# Substitutions in a minibinder against a Steinernema chromo domain protein

The binder covers a largely helical surface of its target, a chromo domain-containing protein from Steinernema. Aromatic and aliphatic side chains line this surface, with strands and charged residues at its edges. The binder has 83 residues and meets it with two helices.

Target sequence: MSDVYVVEEVLDKREREGKVEYFLKWVGFDDSENTWEPAENIDDDLITQFEIRHELNARKRKDSNSAPHPTGLERGLVPEKILGASKELGDTLFLVKYEDSENLDLVPIQEVFNKSPMIVFEFYEKYIPNHP

Starting binder: SNEEEIQMLKVMLKRFELFLAYMLERRERIRREIRRKRREFGEEDEEEEEEEEEEEEILDIFIEALQDLIKFLKEKIKELENQ

Folding the sequences together gives this model.
């Protein structure tokens, strides 16, 4: 039989020595077998689903009493790619990953397009059968 | 110039409209497969059907984001044409 292990769900996140690790539930194993794994071993789709939930929960707690925090784009961070999208309170947002950091945030789609239309094209191109 | 910017935005808009057409077709293919599996195996008995429903939901969000971008581009072009 193959020794391939399949991730069922991303449960948690931590930073260790400047690197991000995710706590994983494995298909076919009970919770005692959950492990922390580096991000590069995990499908981007699973990370994206977790990170969107994580960011939306954080925004809900801040809405009651905080001024808006500047996005990574407003701080001058260089966007690397879009990981996913979400809709929140009438806004449509992209989950943006920035170069040279573990930083991720939700940014209005208009701001992402105005600043970096190329990463928007790259995001949607992966859903189209494409030539070289 | 405004005319050069309008032409650039129109090229981008055509690309986004192409993306949308492909994504709508992909979503329809997923929906047909979900309906086919429900007819053959019943909806409550398959974890694979749950994965396809999740993919369809995620794709739905990406389609809505693209539709909002297309609307934004059309409005921006219209504004520039009125200057």
């Amino acid at each position: 039989m193959s020794d391939v292990y399949v991730v069922e769900e991303v449960l948690d996140k931590r930073e260790r020595e400047g690197k991000v690790e995710y706590f994983l539930k494995w298909v076919g194993f009970d919770d005692s077998e959950n492990t922390w794994e580096p991000a590069e071993n995990i499908d981007d789709d699973l990370i994206t689903q977790f990170e969107i939930r994580h960011e939306l929960n954080a925004r809900k707690r801040k809405d009651s009493n905080s001024a808006p925090h500047p996005t990574g784009l407003e701080r001058g961070l260089v966007p690397e790619k879009i990981l996913g999208a979400s809709k929140e309170l009438g806004d449509t947002l992209f989950l943006v990953k920035y170069e040279d950091s573990e930083n991720l945030d939700l940014v209005p789609i208009q701001e992402v397009f105005n600043k970096s239309p190329m990463i928007v094209f790259e995001f949607y191109e992966k859903y189209i059968p494409n030539h070289p | 110039s405004n005319e050069e910017e309008i032409q650039m935005l129109k090229v981008m808009l055509k690309r986004f409209e192409l993306f949308l057409a492909y994504m709508l077709e992909r979503r329809e293919r997923i929906r047909r497969e979900i309906r086919r599996k429900r007819r053959e195996f019943g909806e409550e008995d398959e974890e694979e059907e749950e994965e396809e429903e999740e993919e369809e939901e995620i794709l739905d969000i990406f389609i809505e984001a693209l539709q909002d971008l297309i609307k934004f581009l059309k409005e921006k072009i219209k504004e520039l044409e009125n200057q």

Every structure and binding outcome here comes from computation, with nothing measured experimentally. Each step alters the binder and is compared with the baseline, the best design up to that point.

## Step 1: E47L

What does leucine do in place of this helix 2 glutamate?

Prediction: Binding is essentially unchanged. Neither side chain keeps a lasting contact with the target, so the added nonpolar surface apparently finds no partner. The starting design remains the baseline.

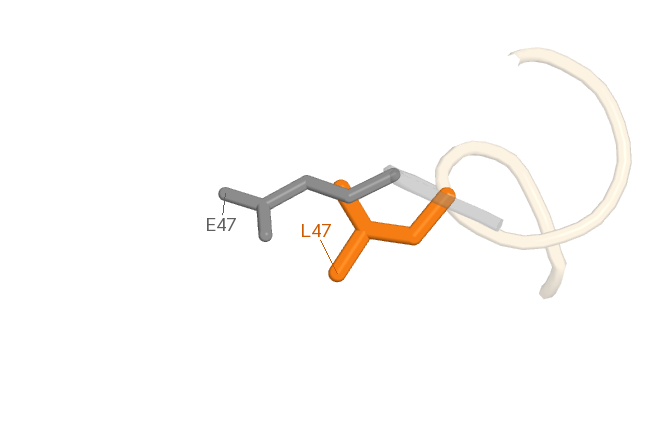
E47L, with no target residue near enough to draw; close-ups show the old side chain in gray, the new in orange and target residues in blue. These views use one predicted model apiece and draw its polar contacts as dashes; the text follows the consensus of the predictions, so the two can differ.

## Step 2: E64P/L66F/D68G

How does helix 2 respond to proline, phenylalanine and glycine together?

Prediction: The variant binds far more weakly and cannot be placed reliably on the target. In the baseline, binder L66 rests against target Y124 and hydrogen-bonds to it through the backbone, binder D68 hydrogen-bonds to target T92, and binder E64 grazes target K87. Proline and glycine may destabilize the helix, and phenylalanine may crowd Y124, but these effects cannot be separated. All three are dropped.

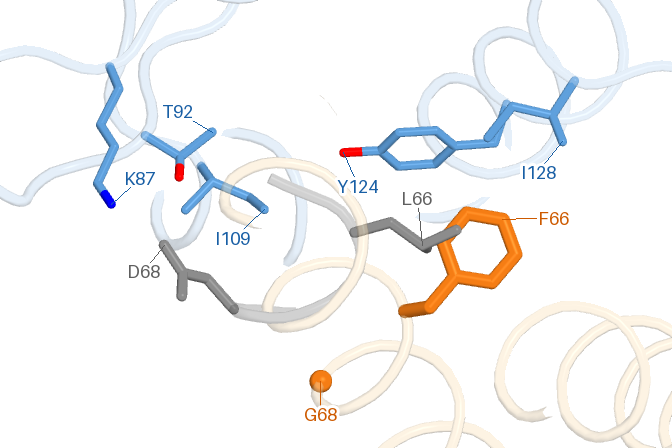
L66F and D68G, with target K87, T92, I109, Y124 and I128.

## Step 3: L66R

What follows when arginine alone replaces this leucine?

Prediction: Binding is much weaker, again without a dependable model of the complex. Arginine is long and charged, and burying it beside target Y124 is probably costly. Both replacements tried here are larger than leucine, which suggests a snug site. L66 stays.

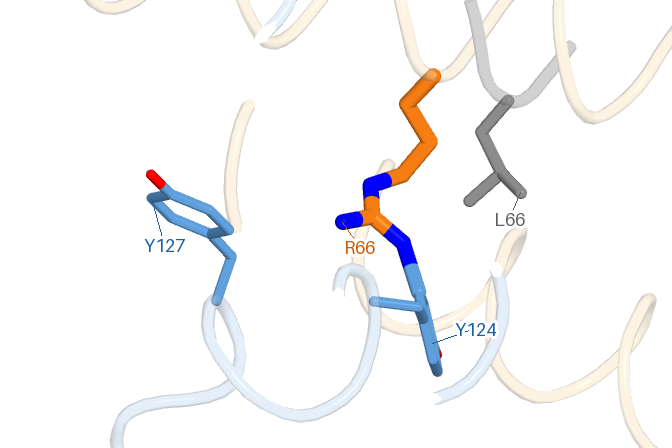
L66R, with target Y124 and Y127.

## Step 4: I58V

Does shortening this helix 2 side chain matter?

Prediction: Binding stays about the same. Neither isoleucine nor valine touches the target consistently, so the missing carbon seems to cost little. The baseline keeps I58.

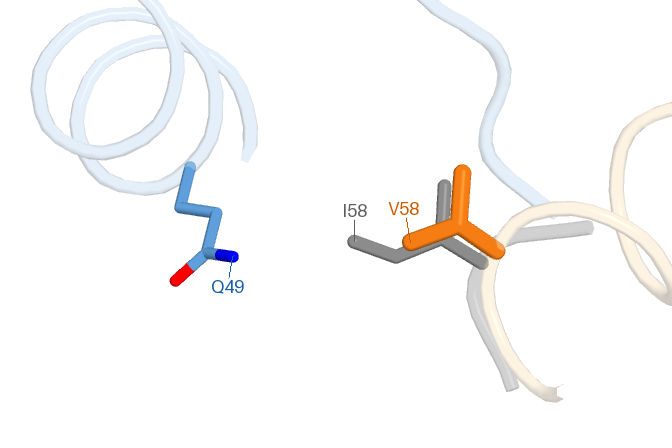
I58V, with target Q49.

## Step 5: M23L

How does leucine compare with methionine in helix 1?

Prediction: The two designs bind comparably. Methionine reaches target Y124 and Y127, while the shorter, branched leucine reaches only Y124. Binder R26 also loses Y127, and binder A65 gains target I109. Nonpolar contact with Y124 may be enough here. M23 is retained.

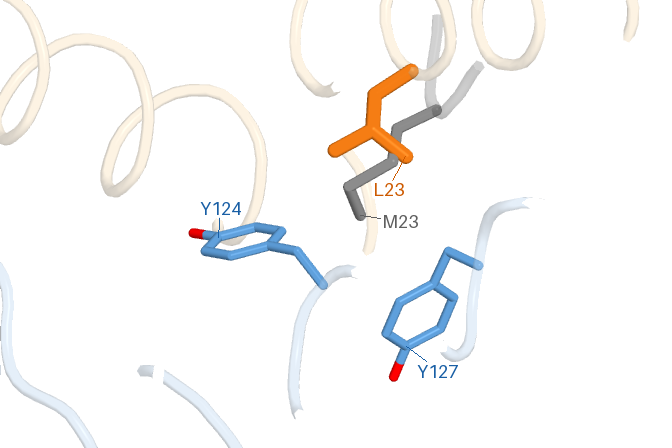
M23L, with target Y124 and Y127.

## Step 6: F19H/E51Q/F62D

What happens when two phenylalanines turn polar and a glutamate loses its charge?

Prediction: This design binds more tightly. Binder D62 gives up phenylalanine's contacts with target G84 and A85 but keeps those with F123 and Y127 and the backbone hydrogen bond to Y124. It adds a salt bridge to target K126 and a hydrogen bond to Y127.

Binder H19 stays against target Y124 and I128, loses F121 and hydrogen-bonds to E125, while binder Q51 brushes target V6. The new polar pairings plausibly explain the gain, though no single substitution can be credited. All three enter the baseline.

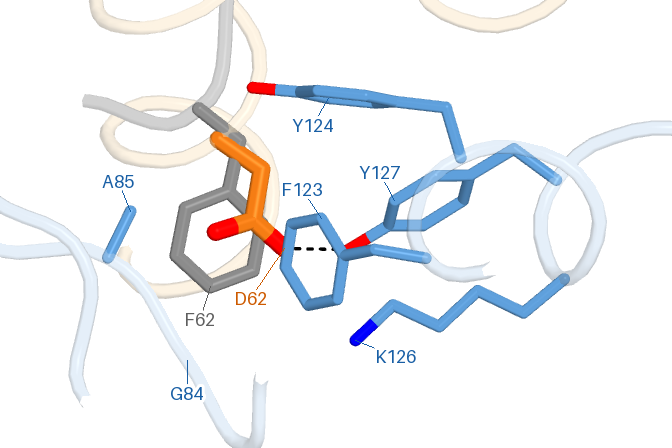
F62D, with target G84, A85, F123, Y124, K126 and Y127.

## Step 7: R15L

What if this helix 1 arginine becomes leucine?

Prediction: Binding hardly moves. Leucine preserves contact with target F121 but cannot form arginine's salt bridge to target E125, and binder H19 loses its hydrogen bond there too. Binder I58 gains target D45. The bonds to E125 appear dispensable, perhaps because water competes for them. R15 remains.

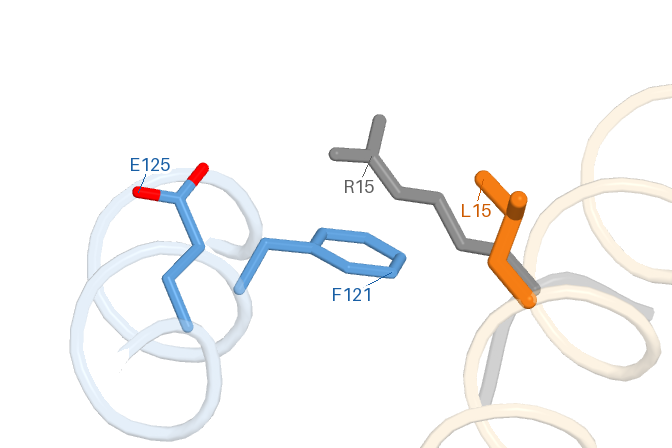
R15L, with target F121 and E125.

## Step 8: R26Q/E47R/F72Y

How do these substitutions across both helices combine?

Prediction: They leave binding about level. Binder R47 settles against target V6 and V27, which glutamate only skims, and the hydroxyl of binder Y72 allows a hydrogen bond to target N114. Meanwhile binder Q26 nearly loses target Y127, and binder H19 loses its bond to target E125. Gains and losses may cancel, and none is kept.

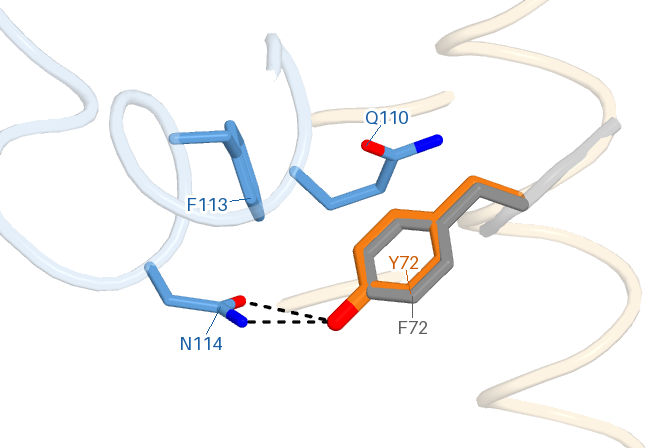
F72Y, with target Q110, F113 and N114.

## Step 9: H19F/R26D/F72L

What comes of restoring phenylalanine at 19 alongside two other substitutions?

Prediction: Binding is similar to the baseline's. Binder F19 recovers target F121 at the cost of the hydrogen bond to E125. Binder D26 only grazes target Y127, and binder L72 keeps target Q110. Elsewhere, binder L69 gains target F94 and I109, while binder L9 and K76 lose target F113 and N114, respectively. Histidine thus seems nonessential at 19, although the accompanying substitutions could mask an effect. The baseline stands.

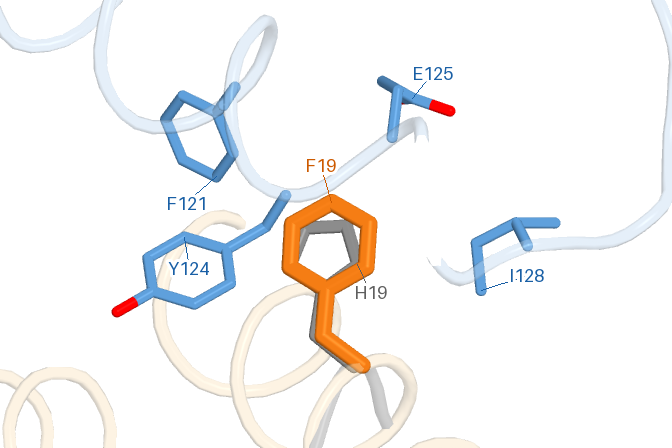
H19F, with target F121, Y124, E125 and I128.

## Step 10: E54F

What does an aromatic ring do in place of this helix 2 glutamate?

Prediction: The substitution boosts binding. Glutamate makes only glancing contact with target L46, whereas phenylalanine lies against target D45, L46 and Q49. Binder E47 and Q51 also close in on target V6. The ring probably helps by covering nonpolar surface, and removing a negative charge near D45 may contribute. F54 joins the baseline.

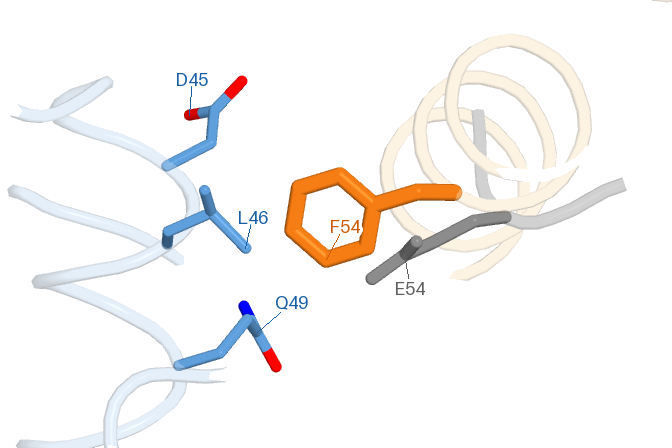
E54F, with target D45, L46 and Q49.

## Step 11: R15L

Does this substitution act differently with F54 present?

Prediction: Again, binding is little affected. Leucine holds target F121 and forfeits the salt bridge to target E125, this time with no shifts elsewhere. That supports the inference that the charge pair contributes little. The baseline keeps arginine.

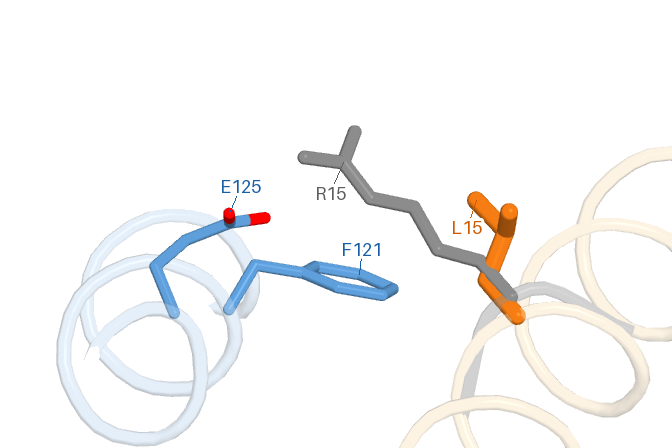
R15L, with target F121 and E125.

## Step 12: H19V/L69W/F72Q

How do valine, tryptophan and glutamine fare together?

Prediction: There is no appreciable change in binding. Where leucine meets only target F113, binder W69 also spreads over F94, I109, V112, P117 and V120. Binder Q72 and K76 gain target F113, and binder A65 gains F94.

However, binder L9 and M12 lose target F113, M12 loses F121, and binder V19 cannot hydrogen-bond to target E125. The large ring may shift helix 1 aside, trading one set of contacts for another. The trio is set aside.

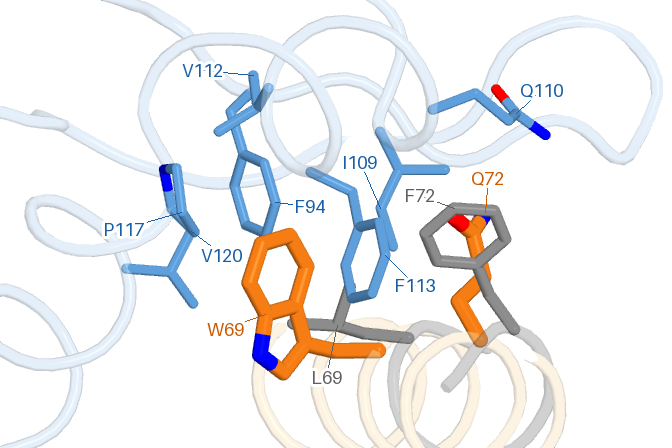
L69W and F72Q, with target F94, I109, Q110, V112, F113, P117 and V120.

## Step 13: F72Y

What does the tyrosine hydroxyl do on its own?

Prediction: Binding holds steady. Tyrosine keeps phenylalanine's contact with target Q110 and adds a hydrogen bond to target N114. That bond may merely replace ones both groups would make with water. F72 stays.

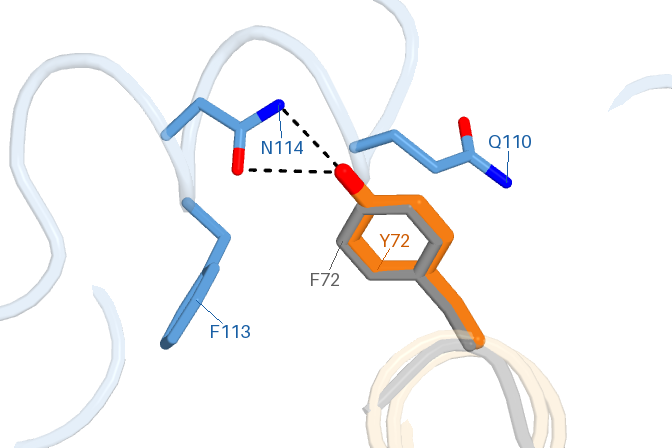
F72Y, with target Q110, F113 and N114.

## Step 14: E50Y

What is the effect of tyrosine at this helix 2 position?

Prediction: The variant binds about as well as the baseline. Binder E50 sits near the like charge of target E8. Tyrosine removes that pairing, hydrogen-bonds to the E8 backbone and touches target E8 and V27. These favorable-looking contacts do not explain the flat result. E50 is retained.

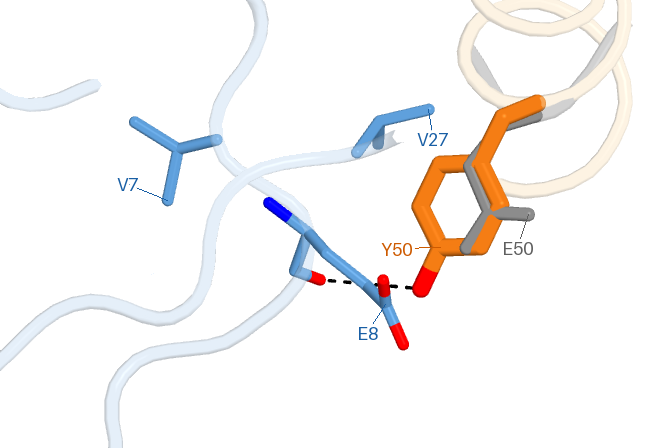
E50Y, with target V7, E8 and V27.

## Step 15: L9F/R15Q/I61L

How does the binder take two substitutions in helix 1 and one in helix 2?

Prediction: Binding is much the same. Binder F9 keeps target F113, and binder Q15 keeps target F121 without the E125 salt bridge. Binder L61 only skims target A85 and its surroundings, where isoleucine sits firmly. Target K87 switches its salt bridge from binder D68 to E64, while binder A65 and L69 gain target F94 and I109, respectively. The exchanges seem to balance, and the baseline is unchanged.

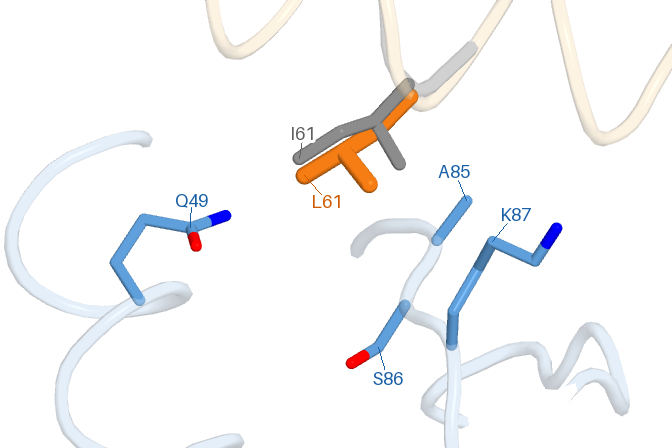
I61L, with target Q49, A85, S86 and K87.

## Step 16: M12Q

What happens when this helix 1 methionine becomes polar?

Prediction: Binding neither rises nor falls noticeably. Glutamine loses target P117 but still lies against target F113 and F121, suggesting that a side chain of similar length can serve. M12 remains.

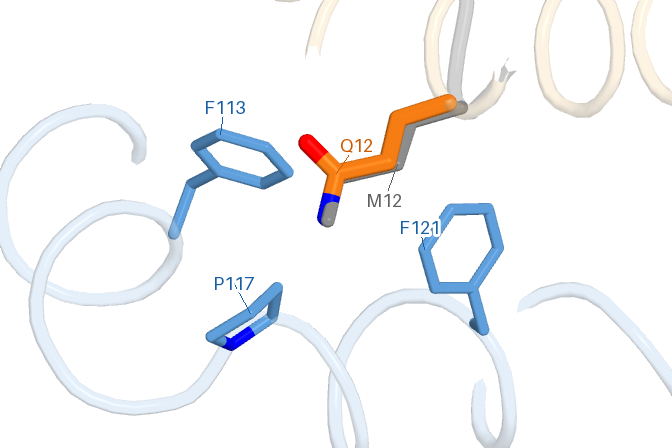
M12Q, with target F113, P117 and F121.

## The final design: F19H/E51Q/E54F/F62D

The best design is the baseline set in step 10. It is predicted to bind more tightly than the starting design, and its interface is modelled with confidence.

Final binder: SNEEEIQMLKVMLKRFELHLAYMLERRERIRREIRRKRREFGEEDEEEEEQEEFEEEILDIDIEALQDLIKFLKEKIKELENQ

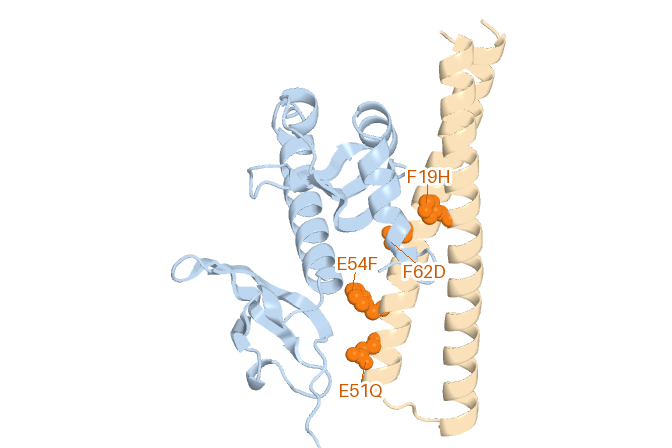
The whole final complex, with the target in pale blue, the binder in pale orange and side chains that differ from the start as orange spheres.

## What this target wants from a binder

The predictions favor nonpolar cover over target F113, F121, Y124 and Y127, supplied by binder M12, F16, M23, L59, L66, L69 and L73. Of these, F16, L59 and L73 are never varied, so their role rests on modelled contacts alone. Leucine at 66, against target Y124, is the clearest requirement.

At binder 54, the predictions favor phenylalanine over glutamate against target D45, L46 and Q49, the only substitution that strengthens predicted binding by itself. They also favor aspartate at binder 62, beside target K126 and Y127, though only as tested with H19 and Q51.

Binder positions 12, 15, 19, 23 and 72 accept alternatives that preserve their main packing contacts. Added hydrogen bonds to target N114 or E8 bring no predicted gain, nor does the combination with tryptophan at binder 69. The predictions argue against arginine at binder 66 and, with the cause unresolved, against combining phenylalanine there with proline and glycine nearby in helix 2.